User: What chemical problem does this site on UPF0102 protein B7Z04_06480, from Rhodobacterales, pose for an antibody Fv?

Target: MPFDFVSTPVQRSRSARGRRNHHSGHAAEGSVARHYESRGIAICARNWRGATGEIDLIGRDGDVVVFVEVKQSRTHDLAASHLSRAQVGRIFATVDEFLAGEPEGLLTDVRIDLALVDGQGRIDVVENAFAG

Starting Fv: VH: EVKLHQSGAELVNPGASVKISCKAPGYDLDITYTEWVKQRPGHGLEWIGEINDLFGSINYNEKFKDKATFTADTSSNTAYMQLSSLTSDDSAVYYCAKGRKIYWGQGTTVTVSS VL: DIELTQSPSSMYASLGERVTITCKASQDIEGFLNWFQQKPGKSPKTLIYHTKRLTDGVPSRFSGSGSGQDYSLIISSLEFEDMGIYYCLQLLDDSLTFGGGTKLELK

Here is the predicted structure of the unmutated complex.
């Protein structure tokens, strides 16, 4: 994966850089999606938006719906440090919104993974990183 | 049923330190964050702060920044809070809590002798 | 800080009565609101998370509702075991904020 994330040279303000971070996240998300697909998990949605937030990737592993949060930085540890409890809360709320459209509803078997991407595009997946 | 188990009651002298443990069950539930809470009669419930059990990042309530220190040991599913330089104001019941549902520990009573 | 104001601070109610406890936030908390119960000398027990979802083992007479800044805990038919103090808790941001509590006593 030669280019799994992209940064621009003008990275100063968070509000001014929101669009850049969104584009950067798309590149890492693509690499992560291919990672899952190479392991037999079909990615069925990307950047799914609910009322409360957004889910980066959604895949299916048999009867289990796999939700993936993608974080990237220079190192995996630094990427992980950007995950806050408030962000975890929004992920769960958005997952519940997605499940409302599923045949089994909130009884659907789910797994929520954290995919960490470093500056060289290497992917480390923490499977089932958040208890449900 | 998820149950968090905290270490037992402490009776300590002023100026001492105590370390309270909070052990999650053997399942790797949402141990991403351990919350610490202080309860005293007349003061309600006060959030002390939180630690990411897996990655070690910490967020202290500013009020407790110089009082509490958090650590975690993911291999034993145990989080710790150390309270330092204890005074009578630190006499309280301390709870840990975890997960988005907020599973509570049974509480640890700390009594600082006068 | 996000402030939570519970009402009432205490109340008396009869067995079988419908009980409503309210929690008002100082800003929109987007449904990130839990309810927990604490009996004297006991640890807290979460009843409801994220506005309306019941925790496993909680009787169906408990329900939650609300949105934005305004949230309610409802006990449809009060039972003796429901006596205790009820608290709301917000989890919107990276700090936890608690309501002042509502003491529920049998009439």
């Amino acid at each position: 994966m030669p280019f799994d994330f992209v940064s621009t040279p003008v990275q100063r303000s968070r509000s001014a850089r929101g669009r850049r971070n969104h584009h950067s996240g798309h590149a890492a998300e693509g690499s992560v999606a291919r990672h899952y697909e190479s392991r037999g998990i079909a990615i069925c949605a990307r950047n799914w938006r609910g009322a409360t937030g957004e889910i980066d990737l959604i895949g299916r592993d048999g009867d289990v719906v796999v939700f993936v949060e993608v974080k990237q930085s220079r190192t995996h540890d630094l990427a992980a440090s950007h995950l806050s409890r408030a962000q975890v809360g929004r992920i769960f709320a958005t997952v519940d919104e997605f499940l409302a459209g599923e045949p089994e509803g909130l009884l659907t078997d789910v797994r929520i993974d954290l995919a960490l991407v470093d500056g060289q595009g290497r992917i480390d997946v923490v499977e089932n990183a958040f208890a449900g | 049923e998820v149950k968090l188990h905290q270490s037992g009651a402490e009776l300590v002298n002023p100026g001492a330190s105590v370390k309270i443990s909070c052990k999650a069950p053997g399942y790797d539930l949402d141990i991403t964050y351990t919350e610490w809470v202080k309860q005293r009669p007349g003061h309600g419930l006060e959030w002390i702060g939180e630690i990411n059990d897996l990655f070690g990042s910490i967020n202290y309530n500013e009020k407790f920044k110089d009082k509490a220190t958090f650590t975690a040991d993911t291999s034993s599913n145990t989080a710790y809070m150390q309270l330092s330089s204890l005074t009578s104001d630190d006499s309280a019941v301390y709870y840990c809590a975890k997960g988005r549902k907020i599973y509570w520990g049974q509480g640890t009573t700390v009594t600082v002798s006068s | 800080d996000i402030e939570l104001t519970q009402s009432p601070s205490s109340m008396y109610a009869s067995l079988g009565e419908r009980v409503t406890i309210t929690c008002k936030a100082s800003q929109d908390i987007e449904g990130f609101l839990n309810w927990f119960q604490q009996k004297p000398g006991k640890s807290p027990k979460t009843l409801i998370y994220h506005t309306k979802r019941l925790t496993d083992g909680v009787p169906s007479r408990f329900s939650g509702s609300g949105s934005g800044q305004d949230y309610s805990l409802i006990i449809s038919s009060l039972e003796f075991e429901d006596m205790g103090i009820y608290y709301c808790l917000q989890l919107l941001d990276d700090s936890l904020t608690f309501g002042g509590g509502t003491k529920l006593e049998l009439k």

Advisor: The site mixes charge and grease. A binder must accommodate the target's helical R85, R90 and D96 alongside nonpolar A80, F92, L114 and the A129–A131 loop. Numbering runs sequentially along each chain, without an antibody scheme. Nothing here is measured: all structures and effects on binding are model predictions.

User: The first trial is heavy-chain T32V with light-chain L91F. T32 grazes target A129 and F130, and L91 grazes target R85. What happens?

Advisor: Computed binding goes down sharply, and no reliable pose emerges. Phenylalanine may crowd R85, but either replacement could be responsible.

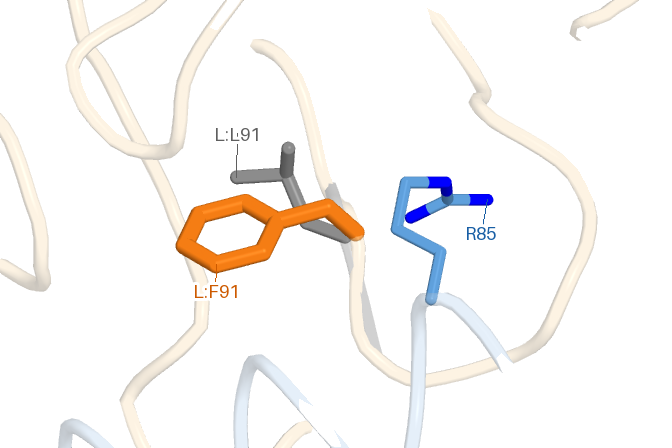
Light-chain L91F overlaid on the parent pose near target R85, with old side chains gray, new ones orange and target residues blue. Only one of the repeated predictions is pictured each time, with dashes for its possible hydrogen bonds; the description keeps to bonds found in a majority of the models.

User: What about light-chain R53N/D94G? R53 packs against and salt-bridges target D96; D94 hydrogen-bonds to target S84, R85 and A86.

Advisor: The predicted loss is large, leaving the pose uncertain. Asparagine cannot form a salt bridge, and glycine may loosen CDR-L3; their effects are not separated.

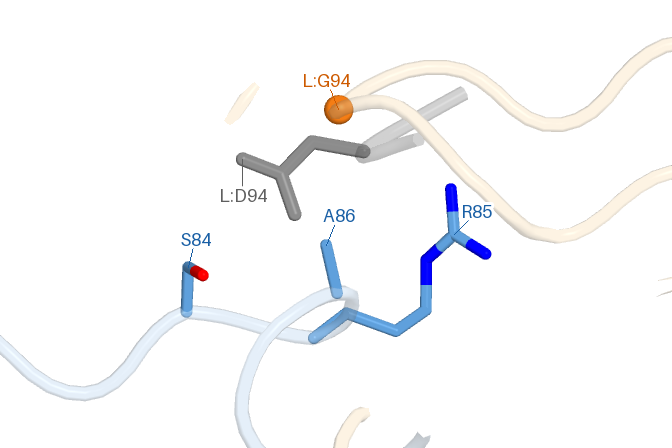
Light-chain D94G with target S84, R85 and A86.

User: Light-chain F32 lies against target G89, R90 and A93. How does F32L fare?

Advisor: It is predicted to impair binding severely, with no dependable pose. Glycine and alanine leave a flat patch on the helix, which a ring probably covers better than branched leucine.

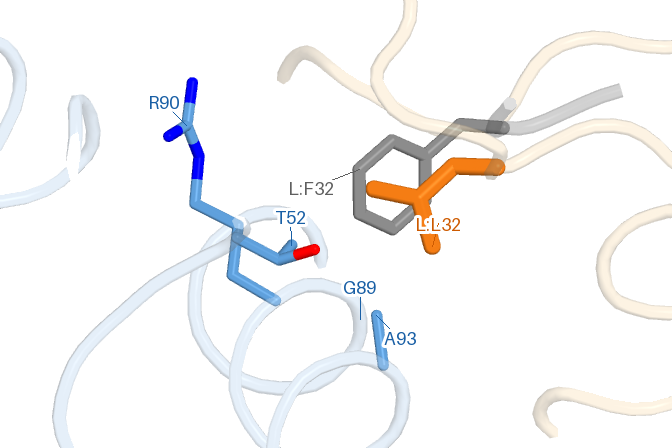
Light-chain F32L with target T52, G89, R90 and A93.

User: And light-chain L91E, where leucine only brushes target R85?

Advisor: The modelled interface deteriorates badly, and the Fv cannot be placed confidently. An acid near arginine looks attractive, but burying another charge may cost more than pairing returns.

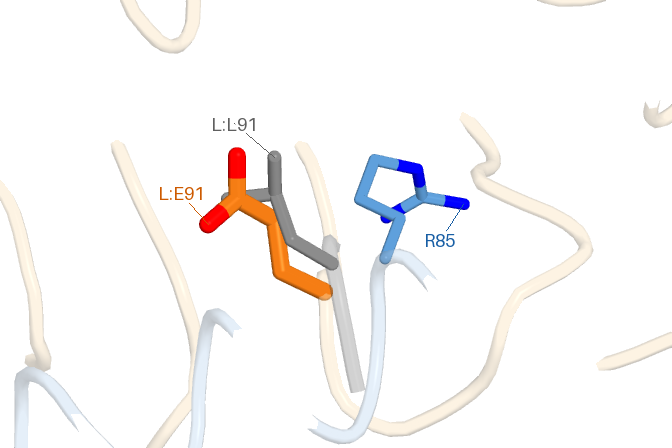
Light-chain L91E overlaid on the parent pose near target R85.

User: Take heavy-chain Y33R/E35Q. Y33 packs against target S84 and R85 and hydrogen-bonds to the L83 and R85 backbone; E35 salt-bridges R85.

Advisor: Computed binding drops steeply, without a trustworthy pose. Together the replacements add positive charge and remove negative charge beside R85, plausibly repelling it.

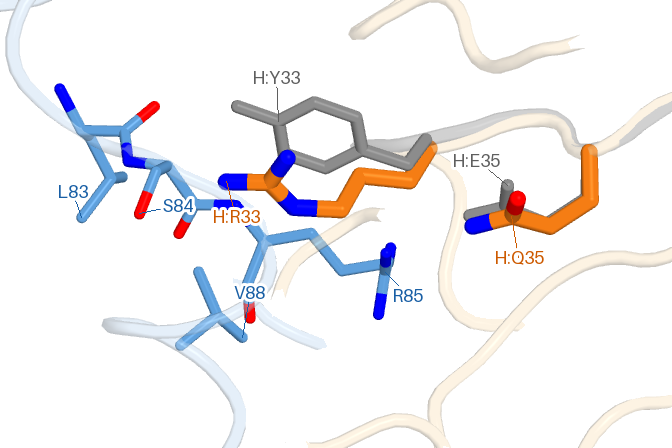
Heavy-chain Y33R/E35Q overlaid on the parent pose near target L83, S84, R85 and V88.

User: What if that tyrosine changes through heavy-chain D30L/Y33F? D30 just skims target F92, F130 and A131.

Advisor: The modelled interface improves, and this becomes the parent sequence. L30 packs against target A129 and A131, while F33 keeps the S84 and R85 packing without the hydrogen bonds. The hydroxyl appears dispensable, and leucine may suit the nonpolar loop better than aspartate, though neither replacement earns credit alone.

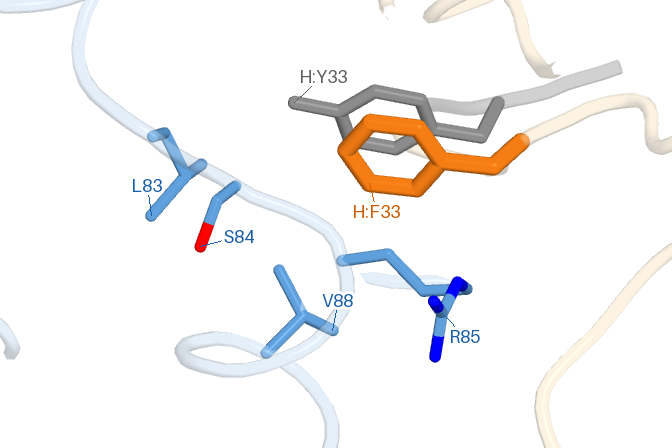
Heavy-chain Y33F with target L83, S84, R85 and V88.

User: Light-chain L96 rests against target R85. What does L96T do?

Advisor: It brings a predicted loss. Threonine hydrogen-bonds to R85, but that apparently does not repay the larger side chain's packing.

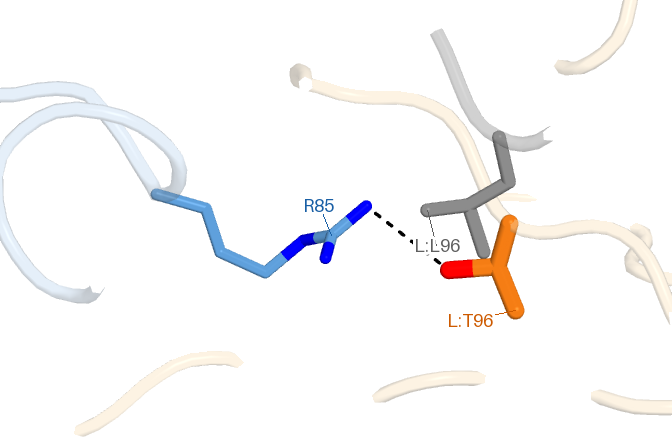
Light-chain L96T with target R85.

User: Suppose that leucine changes through light-chain L96Y, with heavy-chain R100S. R100 contacts target F92 and salt-bridges target D96.

Advisor: Computed binding falls a long way. The pose shifts: Y96 still meets R85, S100 merely grazes target D4, V6 and G132, and light-chain D94 loses its bond to target S84. Serine may be too short, tyrosine too bulky, or both.

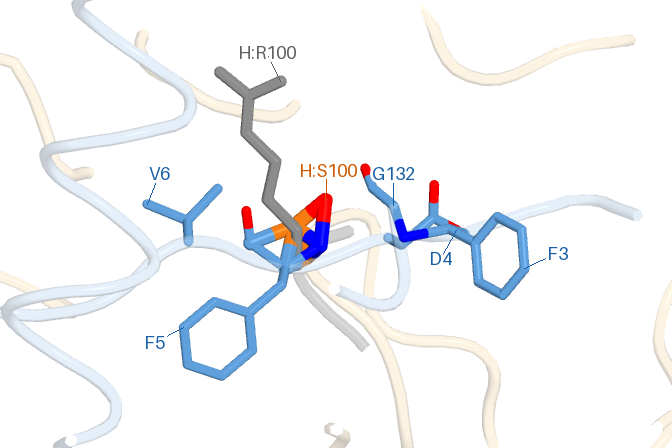
Heavy-chain R100S near target D4, V6 and G132, with the old binder overlaid on the new pose.

User: How about heavy-chain F33Q/F55R? F33 covers target S84 and R85; F55 covers target A80 and L114.

Advisor: A heavy predicted loss follows, with no credible pose. Both rings give way to polar side chains, and arginine seems ill suited to the greasy A80/L114 patch.

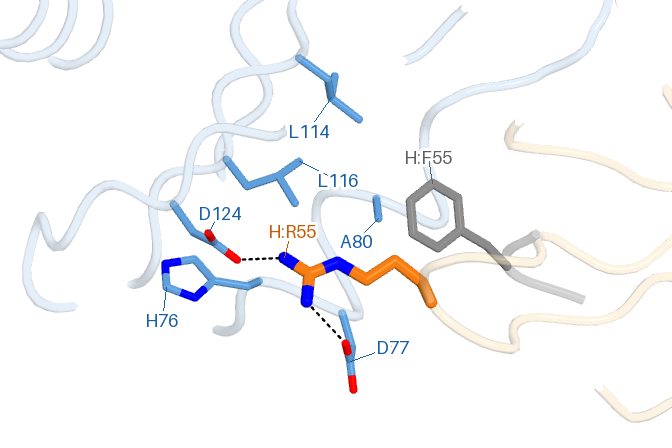
Heavy-chain F55R with surrounding target residues, including A80 and L114.

User: Consider heavy-chain L30F/I31L. L30 touches target A129 and A131; I31 packs against target L83, A129 and F130, with a backbone-to-backbone hydrogen bond to A129.

Advisor: Computed binding is about unchanged, so the parent sequence stays. The pose moves, F30 finds no lasting contact, L31 packs only against A129, and light-chain D94 loses its S84 bond. These contacts do not explain the even result.

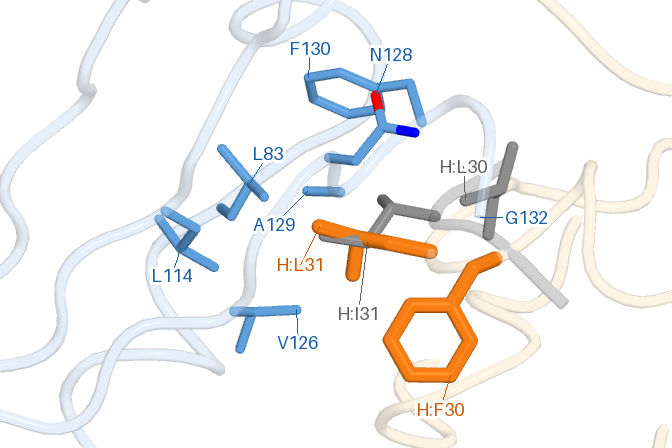
Heavy-chain L30F/I31L with target residues including L83, A129 and F130.

User: And light-chain D93K/L96A? D93's backbone hydrogen-bonds to target R85, the residue L96 packs against.

Advisor: The pair is predicted to impair binding greatly. In a shifted pose, K93 only brushes target R85 and A86, and A96 loses steady contact. Light-chain H50 reaches target A93, but heavy-chain I31 loses its L83 packing and A129 bond, and light-chain D94 its S84 bond. Added positive charge and reduced packing probably make R85 less welcome.

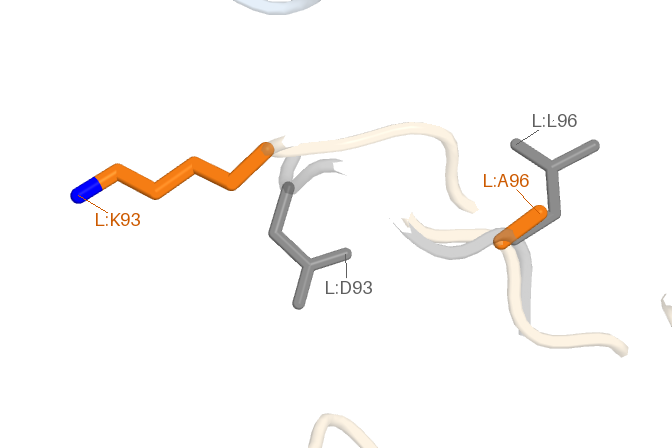
Light-chain D93K/L96A, with the old binder overlaid on the new pose and no target residue close enough to draw.

User: What of heavy-chain L29P with light-chain R53K? L29 has no stable target contact; R53 packs and pairs with target D96.

Advisor: Computed binding goes up, making this the parent sequence. K53 keeps the salt bridge, P29 stays off the target, and heavy-chain R100 loses its own bridge to D96. The contacts leave the gain unexplained; proline might stiffen CDR-H1.

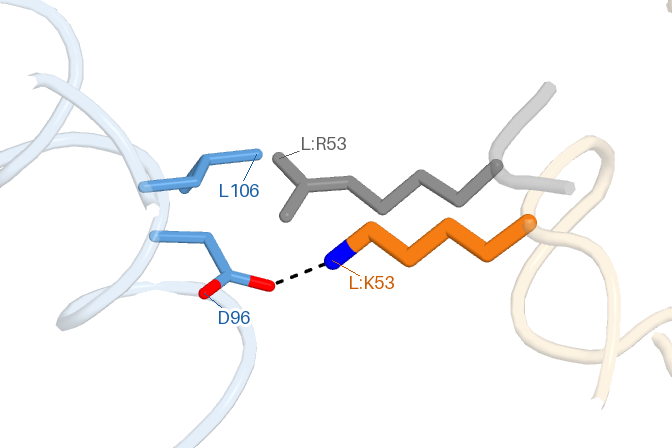
Light-chain R53K with target D96 and L106.

User: Now heavy-chain F33M with light-chain F32L. F33 sits on target S84 and R85, and F32 on target G89, R90 and A93.

Advisor: The modelled interface deteriorates drastically, and no pose is convincing. F32L alone gave a large predicted loss earlier, so this says little about methionine.

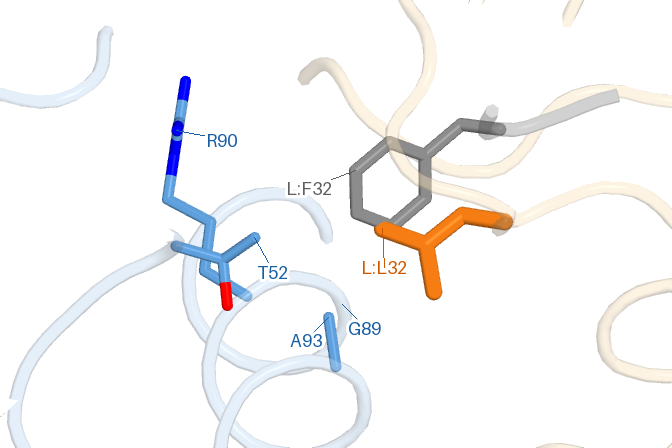
Light-chain F32L with target T52, G89, R90 and A93.

User: Heavy-chain L30 packs against target A129 and A131. What follows from L30K?

Advisor: This is predicted to improve binding and becomes the parent sequence. K30 packs along target A129, F130 and A131 and hydrogen-bonds to the N128 backbone; light-chain F32 also reaches target T52. Lysine likely offers both a nonpolar stem for the loop and an amine for a backbone carbonyl.

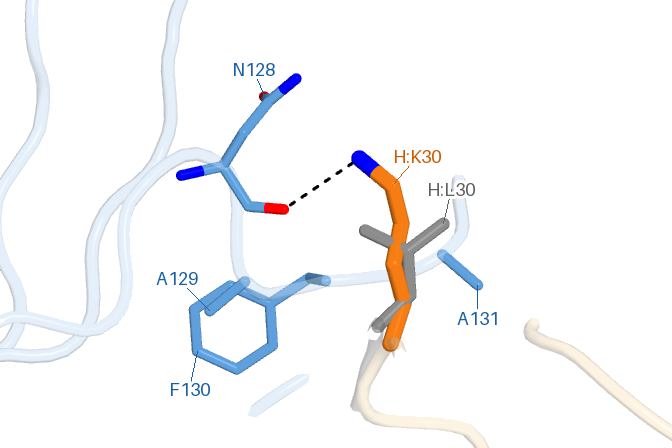
Heavy-chain L30K with target N128, A129, F130 and A131.

User: How does heavy-chain P29S with light-chain D93S compare? P29 makes no steady target contact, and D93 bonds to target R85 through its backbone.

Advisor: Computed binding holds roughly level, and the parent sequence stands. S29 remains out of contact, and S93 keeps the bond, presumably because it needs no particular side chain. Light-chain L91 gains a backbone bond to R85, while light-chain D94 loses its bond to target A86 and heavy-chain K30 its A129 packing. Proline at 29 thus looks nonessential.

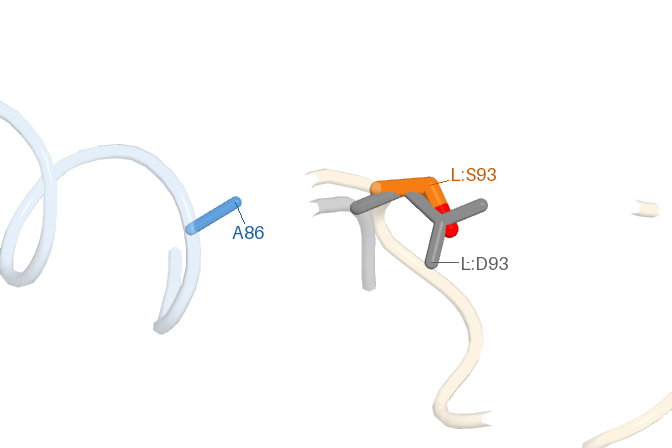
Light-chain D93S with target A86.

User: And light-chain D93S, at that same backbone contact, with heavy-chain R100Q? R100 now packs only against target F92.

Advisor: There is no clear predicted change, so neither replacement is kept. Q100 packs against target V88 and F92, S93 retains its bond, and the light-chain L91 bond again appears as D94's A86 bond disappears. Length may matter more than charge at heavy-chain 100.

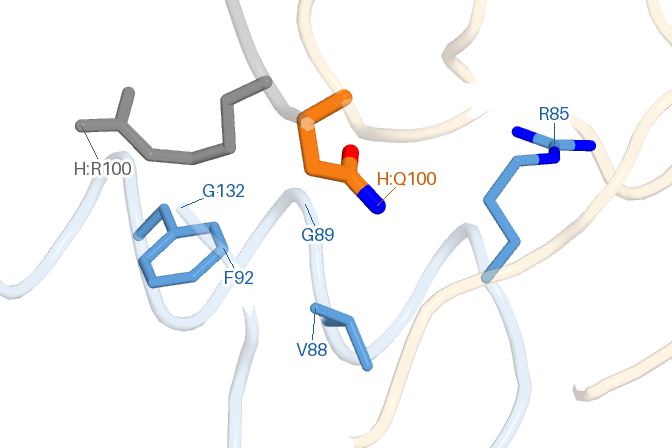
Heavy-chain R100Q with target residues including V88 and F92.

User: What about light-chain L91D/D94P? In the parent sequence, L91 lightly touches target R85, and D94 hydrogen-bonds to R85 and the A86 backbone.

Advisor: Computed binding goes down. D91 salt-bridges R85, but P94 loses steady contact. On the heavy chain, G99 gains a bond to R85 and R100 one to target G132, while E50 loses its packing and bridge with R85, and K30 its A129 packing. The new bridge seems to displace an existing one, and proline may distort CDR-L3.

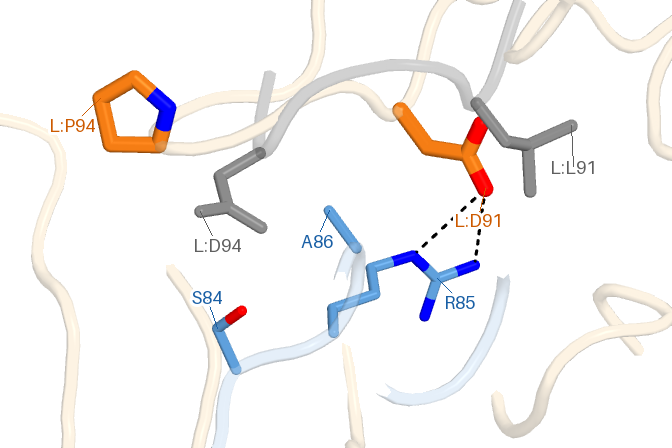
Light-chain L91D/D94P with target S84, R85 and A86.

User: Which design comes out best, and what does this target want?

Advisor: The best carries heavy-chain L29P/D30K/Y33F and light-chain R53K, with a confidently modelled interface and a large predicted gain over the start.

Final Fv: VH: EVKLHQSGAELVNPGASVKISCKAPGYDPKITFTEWVKQRPGHGLEWIGEINDLFGSINYNEKFKDKATFTADTSSNTAYMQLSSLTSDDSAVYYCAKGRKIYWGQGTTVTVSS VL: DIELTQSPSSMYASLGERVTITCKASQDIEGFLNWFQQKPGKSPKTLIYHTKKLTDGVPSRFSGSGSGQDYSLIISSLEFEDMGIYYCLQLLDDSLTFGGGTKLELK

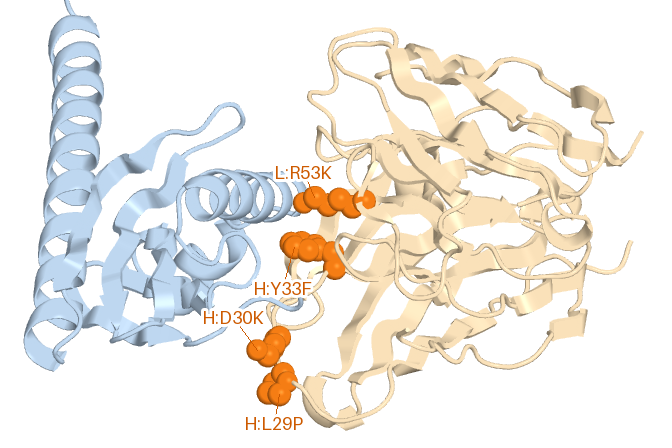
The final complex, with the target pale blue, the binder pale orange and side chains differing from the start as orange spheres.

The predictions favor surrounding target R85 with heavy-chain acids E35 and E50, packing from heavy-chain F33 and light-chain L96, and backbone bonds from light-chain 93 and 94. They favor a ring at light-chain 32 over target G89 and A93, and lysine at heavy-chain 30, beside I31, along the target's N128–A131 loop.

The best design also pairs light-chain E30 with target R90 and light-chain K53 with target D96, and sets heavy-chain F55 on target A80 and L114, though no trial isolates these contacts. Glutamine appears tolerated at heavy-chain 100, and serine at light-chain 93.

The predictions argue against acids at light-chain 91, leucine at light-chain 32, shrinking light-chain 96 and, judging from paired replacements, positive charge near target R85. An extra hydrogen bond or salt bridge need not raise computed binding when existing contacts pay for it.